# A nanobody against Death-associated inhibitor of apoptosis 2-like

A phenylalanine is the only aromatic residue in this site on Death-associated inhibitor of apoptosis 2-like, a protein from Protostomia. The surface around it is mostly loop, and it mixes aliphatic side chains with basic ones. All structures and binding outcomes described here were predicted by computer, and none was measured in an experiment.

Target sequence (possibly a single domain of the protein): MILLEKLASLEEENRALKDARSCKVCMRREAVITFLPCGHLATCQYCAPAFRRCIICRKRITAINRIVLA

Starting nanobody (VHH): QVQLVESGGGLVQPRGSLRLSCAASGFTSSIILISWYRQAPGKEREMVSTIAIEEDFINYSDSVKGRFTISRDNAKNTVYLHMNSLKPEDTAVYYCNALTEYGRPWGQGTQVTVSS

Numbering is sequential along each chain and does not follow an antibody scheme. A script chose the swaps, and each variant was made from the current lead, meaning the best design up to that point.

## CDR3 and the target's basic residues

E101R/R104S changed CDR3, where binder Glu101 formed a salt bridge with target Arg58, and binder Arg104 hydrogen-bonded to the backbone of target Lys24 while resting against Met27. The variant came out behind the starting design in the prediction. It could not be placed reliably on the target. Charge repulsion at position 101 and the short serine at 104 were both plausible causes.

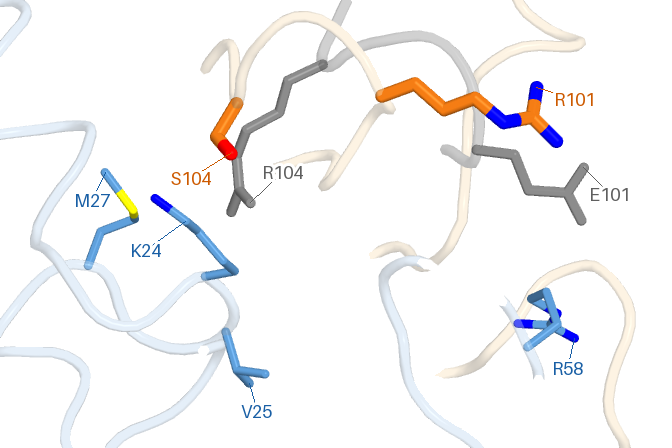
Binder swaps E101R/R104S, with old side chains in gray, new ones in orange, and target Lys24, Val25, Met27 and Arg58 in blue. Each close-up shows one of several predicted models, with close polar atoms joined by dashes; the text counts only contacts that most of the models share.

R104K changed only the binder arginine that met target Lys24 and Met27. Predicted affinity was lower, and no dependable binding position emerged. Because lysine kept the positive charge, the site probably favored arginine's reach or its flat, hydrogen-bonding guanidinium group.

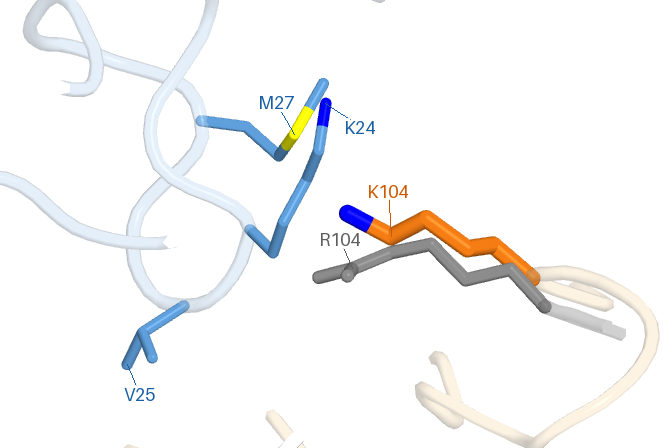
Binder swap R104K with target Lys24, Val25 and Met27.

## CDR1 and CDR2 along the target backbone

I32T/E54W replaced binder Ile32 in CDR1, which lay against target Ile55, and binder Glu54 in CDR2, which grazed target Arg53. The modelled interaction got much stronger, and this variant became the current lead. Thr32 hydrogen-bonded to the backbone of target Ile55 and contacted both Ile55 and Arg58, while Trp54 also settled against Arg58. The unchanged binder Glu55 gained a hydrogen bond to the backbone of target Arg53. Threonine offers a hydroxyl on a small branched side chain, and tryptophan offers a broad face for an arginine to lie on. Either may have helped, but neither swap was tried alone.

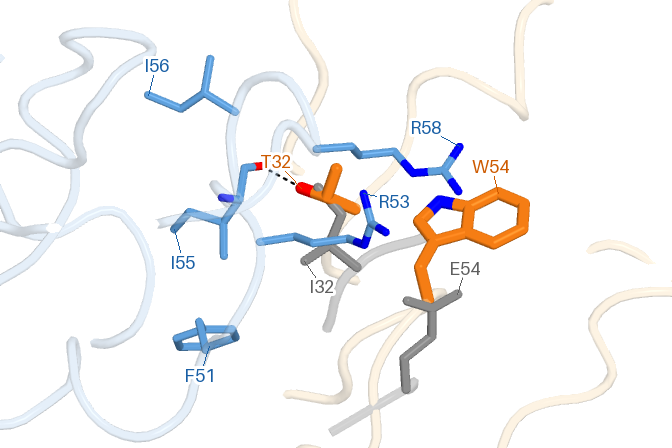
Binder swaps I32T/E54W with target Phe51, Arg53, Ile55, Ile56 and Arg58.

E55L put leucine in place of the CDR2 glutamate that touched target Phe51 and bonded to the Arg53 backbone. The predicted effect was strongly negative, and the binder's placement became uncertain. Leucine might seem a natural partner for a phenyl ring, but its side chain cannot hydrogen-bond, which likely mattered more here.

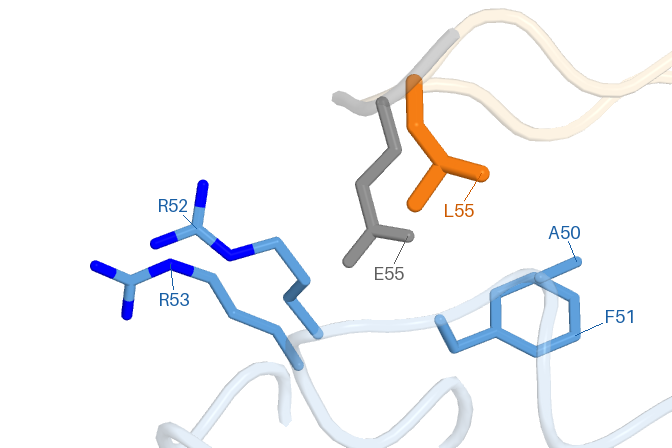
Binder swap E55L with target Ala50, Phe51, Arg52 and Arg53.

T32I/E55R/E101D spanned all three binder CDRs. Thr32 and Glu55 had bonded to the backbone of target Ile55 and Arg53, respectively, while Glu101 by now only brushed target Ile56. This variant came out far behind in the prediction, with no reliable bound arrangement. Removing the threonine hydroxyl or bringing a positive charge near target Arg52 and Arg53 could have contributed, though the swaps could not be judged separately.

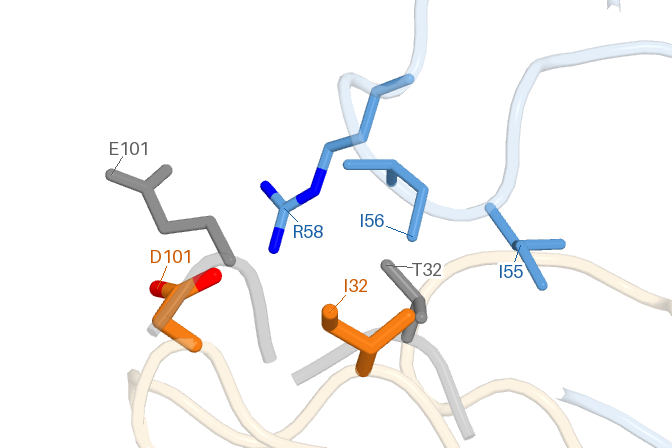
Binder swaps T32I/E101D with target Ile55, Ile56 and Arg58.

E55Q exchanged the binder glutamate beside target Phe51 and Arg53 for its neutral amide counterpart. Predicted affinity was higher, and the swap was carried forward. Gln55 lay against both residues and hydrogen-bonded to the backbone of target Arg52 as well as Arg53. Elsewhere, binder Leu33 gained contact with target Ile55, and binder Leu99 with target Ile56. An amide can both donate and accept hydrogen bonds, so it probably matched this exposed backbone better than a carboxylate, which only accepts them.

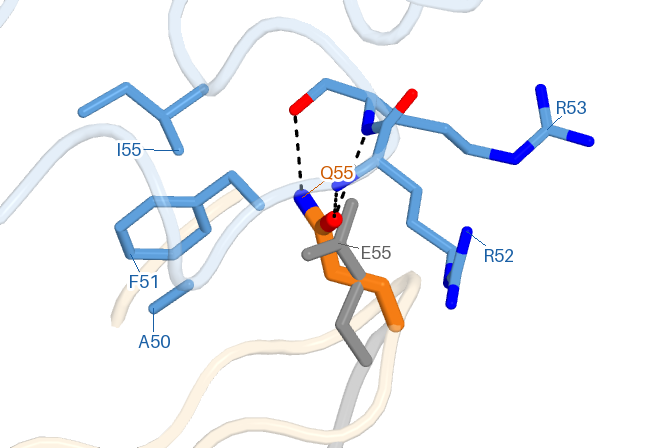
Binder swap E55Q with target Ala50, Phe51, Arg52, Arg53 and Ile55.

S29R lengthened a CDR1 residue whose own backbone hydrogen-bonded to target Arg58. The predicted effect was about neutral, so the current lead kept serine. Arg29 preserved the bond while placing its positive charge close to that of Arg58. A contact made through the main chain may explain why the side chain mattered so little.

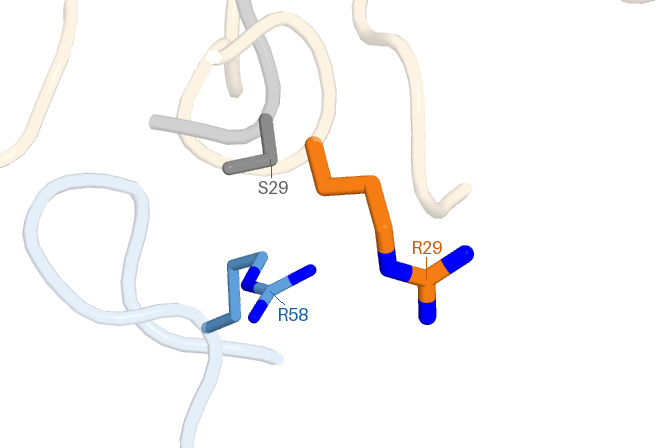
Binder swap S29R with target Arg58.

## CDR3 and the loops alongside it

In T32E/W54P/L99R, the binder residues replaced were Thr32, bonded to the target Ile55 backbone, Trp54, lying on target Arg58, and Leu99 of CDR3, nestled among target Lys24, Ile55 and Ile56. The modelled interaction got much weaker. No trustworthy complex was obtained, so the new contacts were unknown. Charges beside the target's isoleucines and the loss of the tryptophan ring were all possible liabilities.

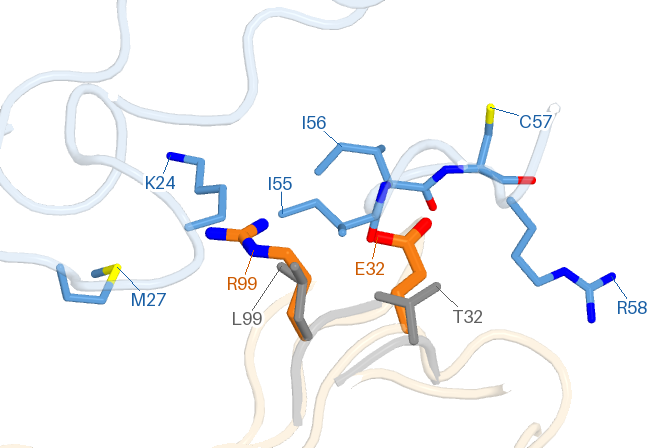
Binder swaps T32E/L99R, with the variant overlaid on the earlier design's pose, beside target Lys24, Met27, Ile55, Ile56, Cys57 and Arg58.

R104P returned to the CDR3 arginine that bonded to the target Lys24 backbone and leaned on Met27. Predicted affinity was far lower. Pro104 made no consistent contact with the target, and although binder Tyr37 now reached Met27, binder Leu33 lost target Val25. Proline has neither arginine's length nor its hydrogen-bond donors, which probably left this edge of the interface unanchored.

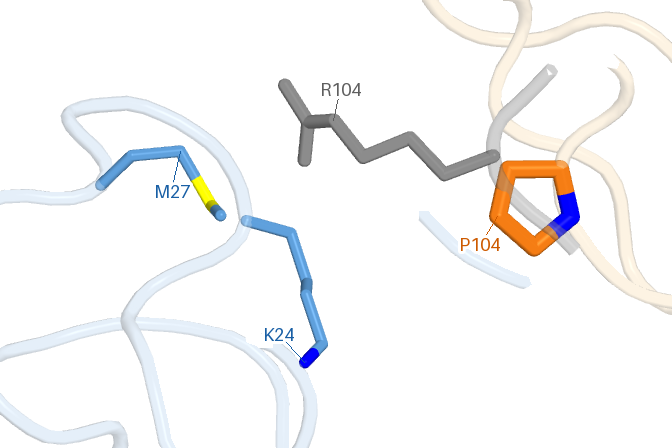
Binder swap R104P with target Lys24 and Met27.

E101Q removed the charge from binder Glu101, which only skimmed target Ile56 and Cys57. The variant came out roughly level in the prediction and was not adopted. Gln101 sat more closely against Ile56, but that contact apparently added little by itself.

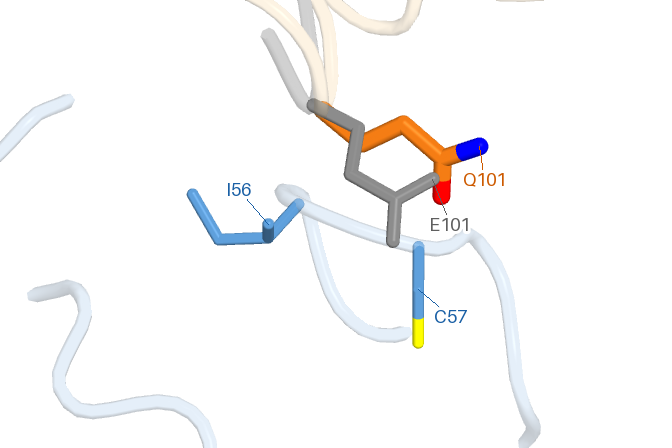
Binder swap E101Q with target Ile56 and Cys57.

## The nonpolar surface around target Val25 and Ile55

S29R/F57Y/E101Q combined a swap at binder Phe57, which covered target Val25, Ala50 and Phe51 from CDR2, with those at binder Ser29, next to target Arg58, and binder Glu101, near target Ile56 and Cys57. The predicted effect was positive, and all three swaps entered the current lead. Tyr57 kept the same partners as phenylalanine, Arg29 retained its backbone bond despite the nearby like charge, and Gln101 rested on Ile56. Since S29R and E101Q had each been neutral alone, the gain may have come from tyrosine or from the combination. The contacts did not settle which.

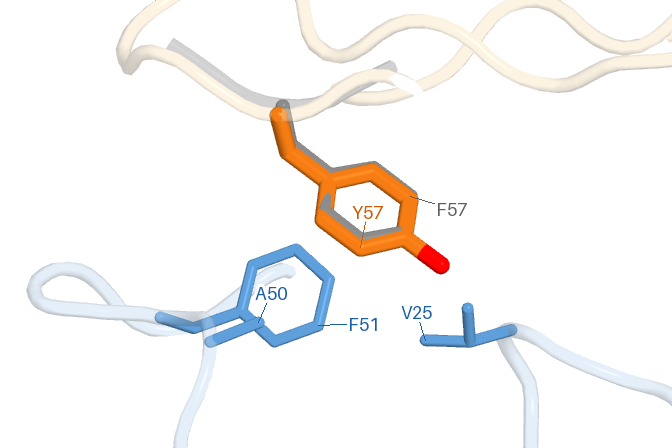
Binder swap F57Y with target Val25, Ala50 and Phe51.

L33I/Q55E/T100L altered binder Leu33, which touched target Val25 and Ile55, binder Gln55, which bonded to the target backbone at Arg52 and Arg53, and binder Thr100, at the fringe of target Ile56. The modelled interaction got weaker. Ile33 and Leu100 made much the same contacts as their predecessors, but Glu55 kept only Phe51 and lost the backbone bonds. Binder Arg29 also no longer held its charge near target Arg58. The earlier E55Q result made position 55 the likeliest cause, without clearing the other swaps.

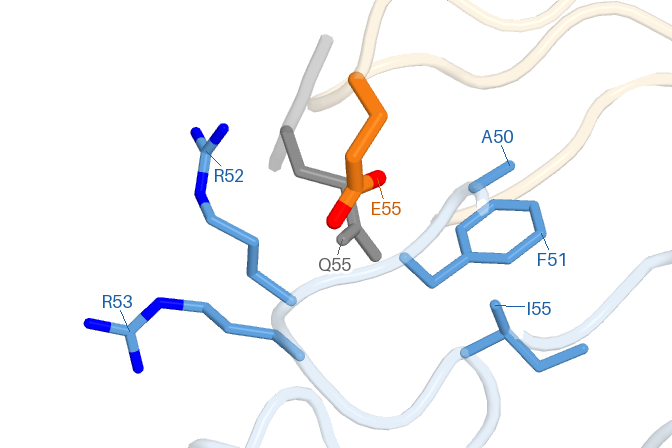
Binder swap Q55E with target Ala50, Phe51, Arg52, Arg53 and Ile55.

R29T/L33F/L99D replaced binder Arg29, beside target Arg58, and the binder leucines that together covered target Lys24, Val25, Ile55 and Ile56. In the prediction it fell far behind the current lead, and its position on the target was unresolved. Phenylalanine may have crowded the interface, and aspartate would be costly to bury against isoleucines, but no single swap could be blamed.

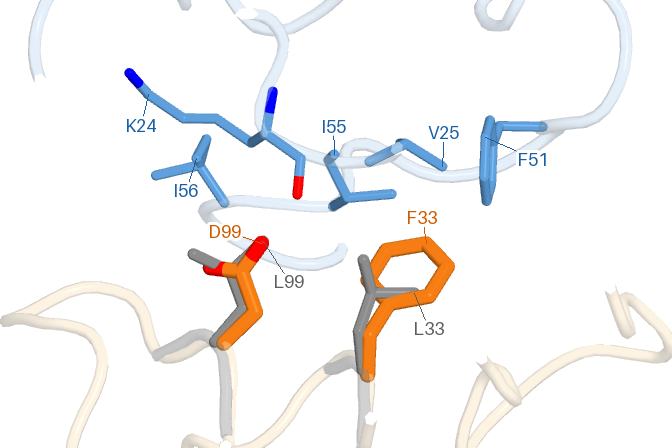
Binder swaps L33F/L99D, with the variant overlaid on the earlier design's pose, beside target Lys24, Val25, Phe51, Ile55 and Ile56.

L33P/R104D changed the binder leucine on target Val25 and Ile55 along with the binder arginine at target Lys24 and Met27. The predicted effect was large and negative, and the model offered no credible placement. Proline could have distorted CDR1, while aspartate, like the other replacements at 104, lacked arginine's reach and guanidinium group.

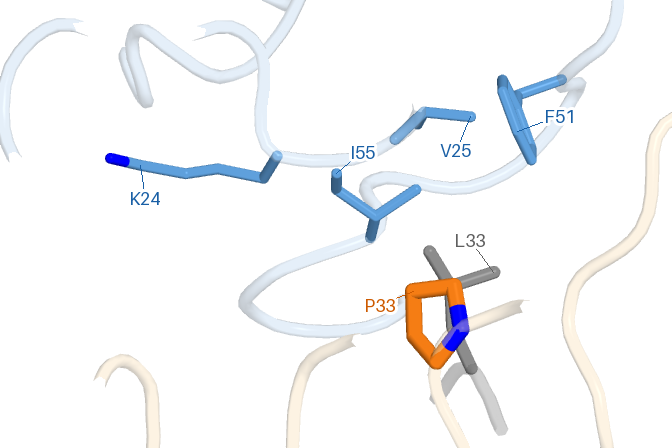
Binder swap L33P with target Lys24, Val25, Phe51 and Ile55.

T50R enlarged binder Thr50, a CDR2 residue in marginal contact with target Val25. Predicted affinity was essentially unchanged, and the current lead stayed in place. Arg50 lay against target Val25 and Cys26 and hydrogen-bonded to their backbone, but binder Leu33 lost its contact with Val25. The gain and the loss may have cancelled out.

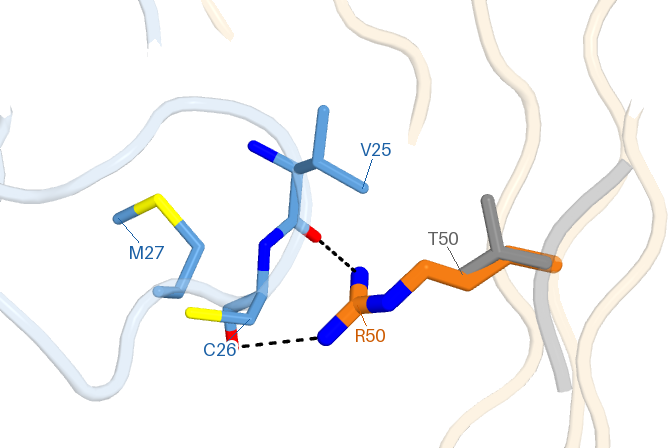
Binder swap T50R with target Val25, Cys26 and Met27.

L99Y introduced an aromatic ring where the CDR3 leucine met target Lys24, Ile55 and Ile56. The modelled interaction got far weaker. Tyr99 still reached Lys24 and Ile56 but not Ile55, and binder Arg104 lost its hydrogen bond to the Lys24 backbone. The larger, flatter side chain probably fitted poorly and disturbed its neighbor.

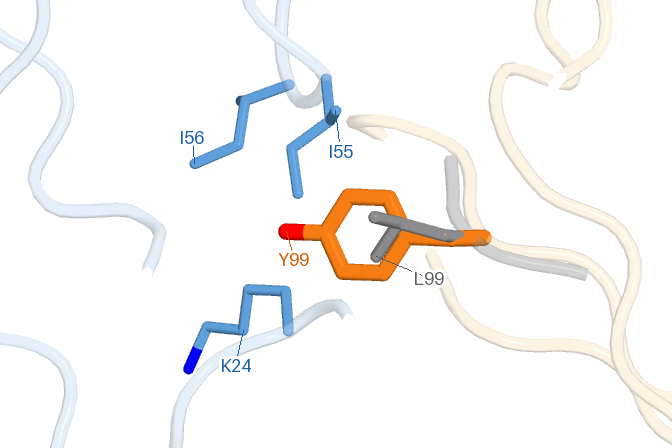
Binder swap L99Y with target Lys24, Ile55 and Ile56.

## The whole interface

The best design overall was the S29R/F57Y/E101Q variant, which also carried I32T/E54W and E55Q. It came out far ahead of the starting nanobody in the prediction, although confidence in its modelled interface was only moderate.

Final nanobody: QVQLVESGGGLVQPRGSLRLSCAASGFTRSITLISWYRQAPGKEREMVSTIAIWQDYINYSDSVKGRFTISRDNAKNTVYLHMNSLKPEDTAVYYCNALTQYGRPWGQGTQVTVSS

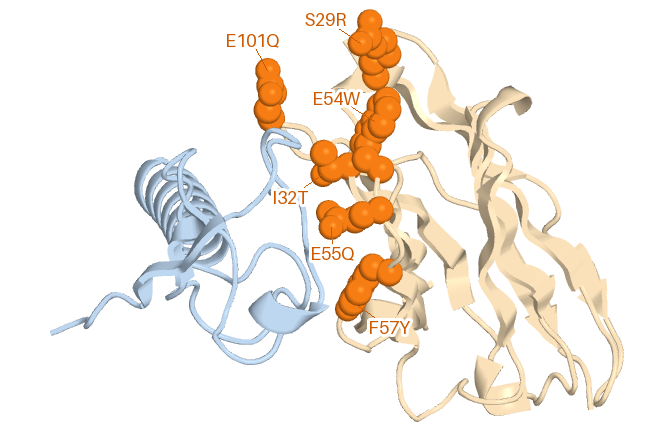
The whole final complex, with the target in pale blue, the binder in pale orange and the side chains that differ from the start as orange spheres.

The predictions favored a binder that hydrogen-bonded to the target's exposed loop backbone while covering the nonpolar side chains nearby. Single swaps gave the clearest support to three binder positions: glutamine at 55 for the backbone of target Arg52 and Arg53, arginine at 104 for the target Lys24 backbone and Met27, and leucine at 99 against target Lys24, Ile55 and Ile56.

Other preferences rested on combined swaps. Binder Thr32 and Trp54 were favored as a pair, supplying a small hydroxyl-bearing residue at target Ile55 and a broad ring at target Arg58. The best design also kept aliphatic Leu33 over target Val25 and Ile55, and placed aromatic Tyr57 over target Val25, Ala50 and Phe51. Binder positions 29, 50 and 101 tolerated the single swaps tried there.

The predictions argued against leucine or a return to glutamate at 55, tyrosine at 99, and replacing Arg104, even with lysine. More tentatively, since these appeared only alongside other swaps, they disfavored charges at 32 or 99, arginine at 55, and proline at 33 or 54.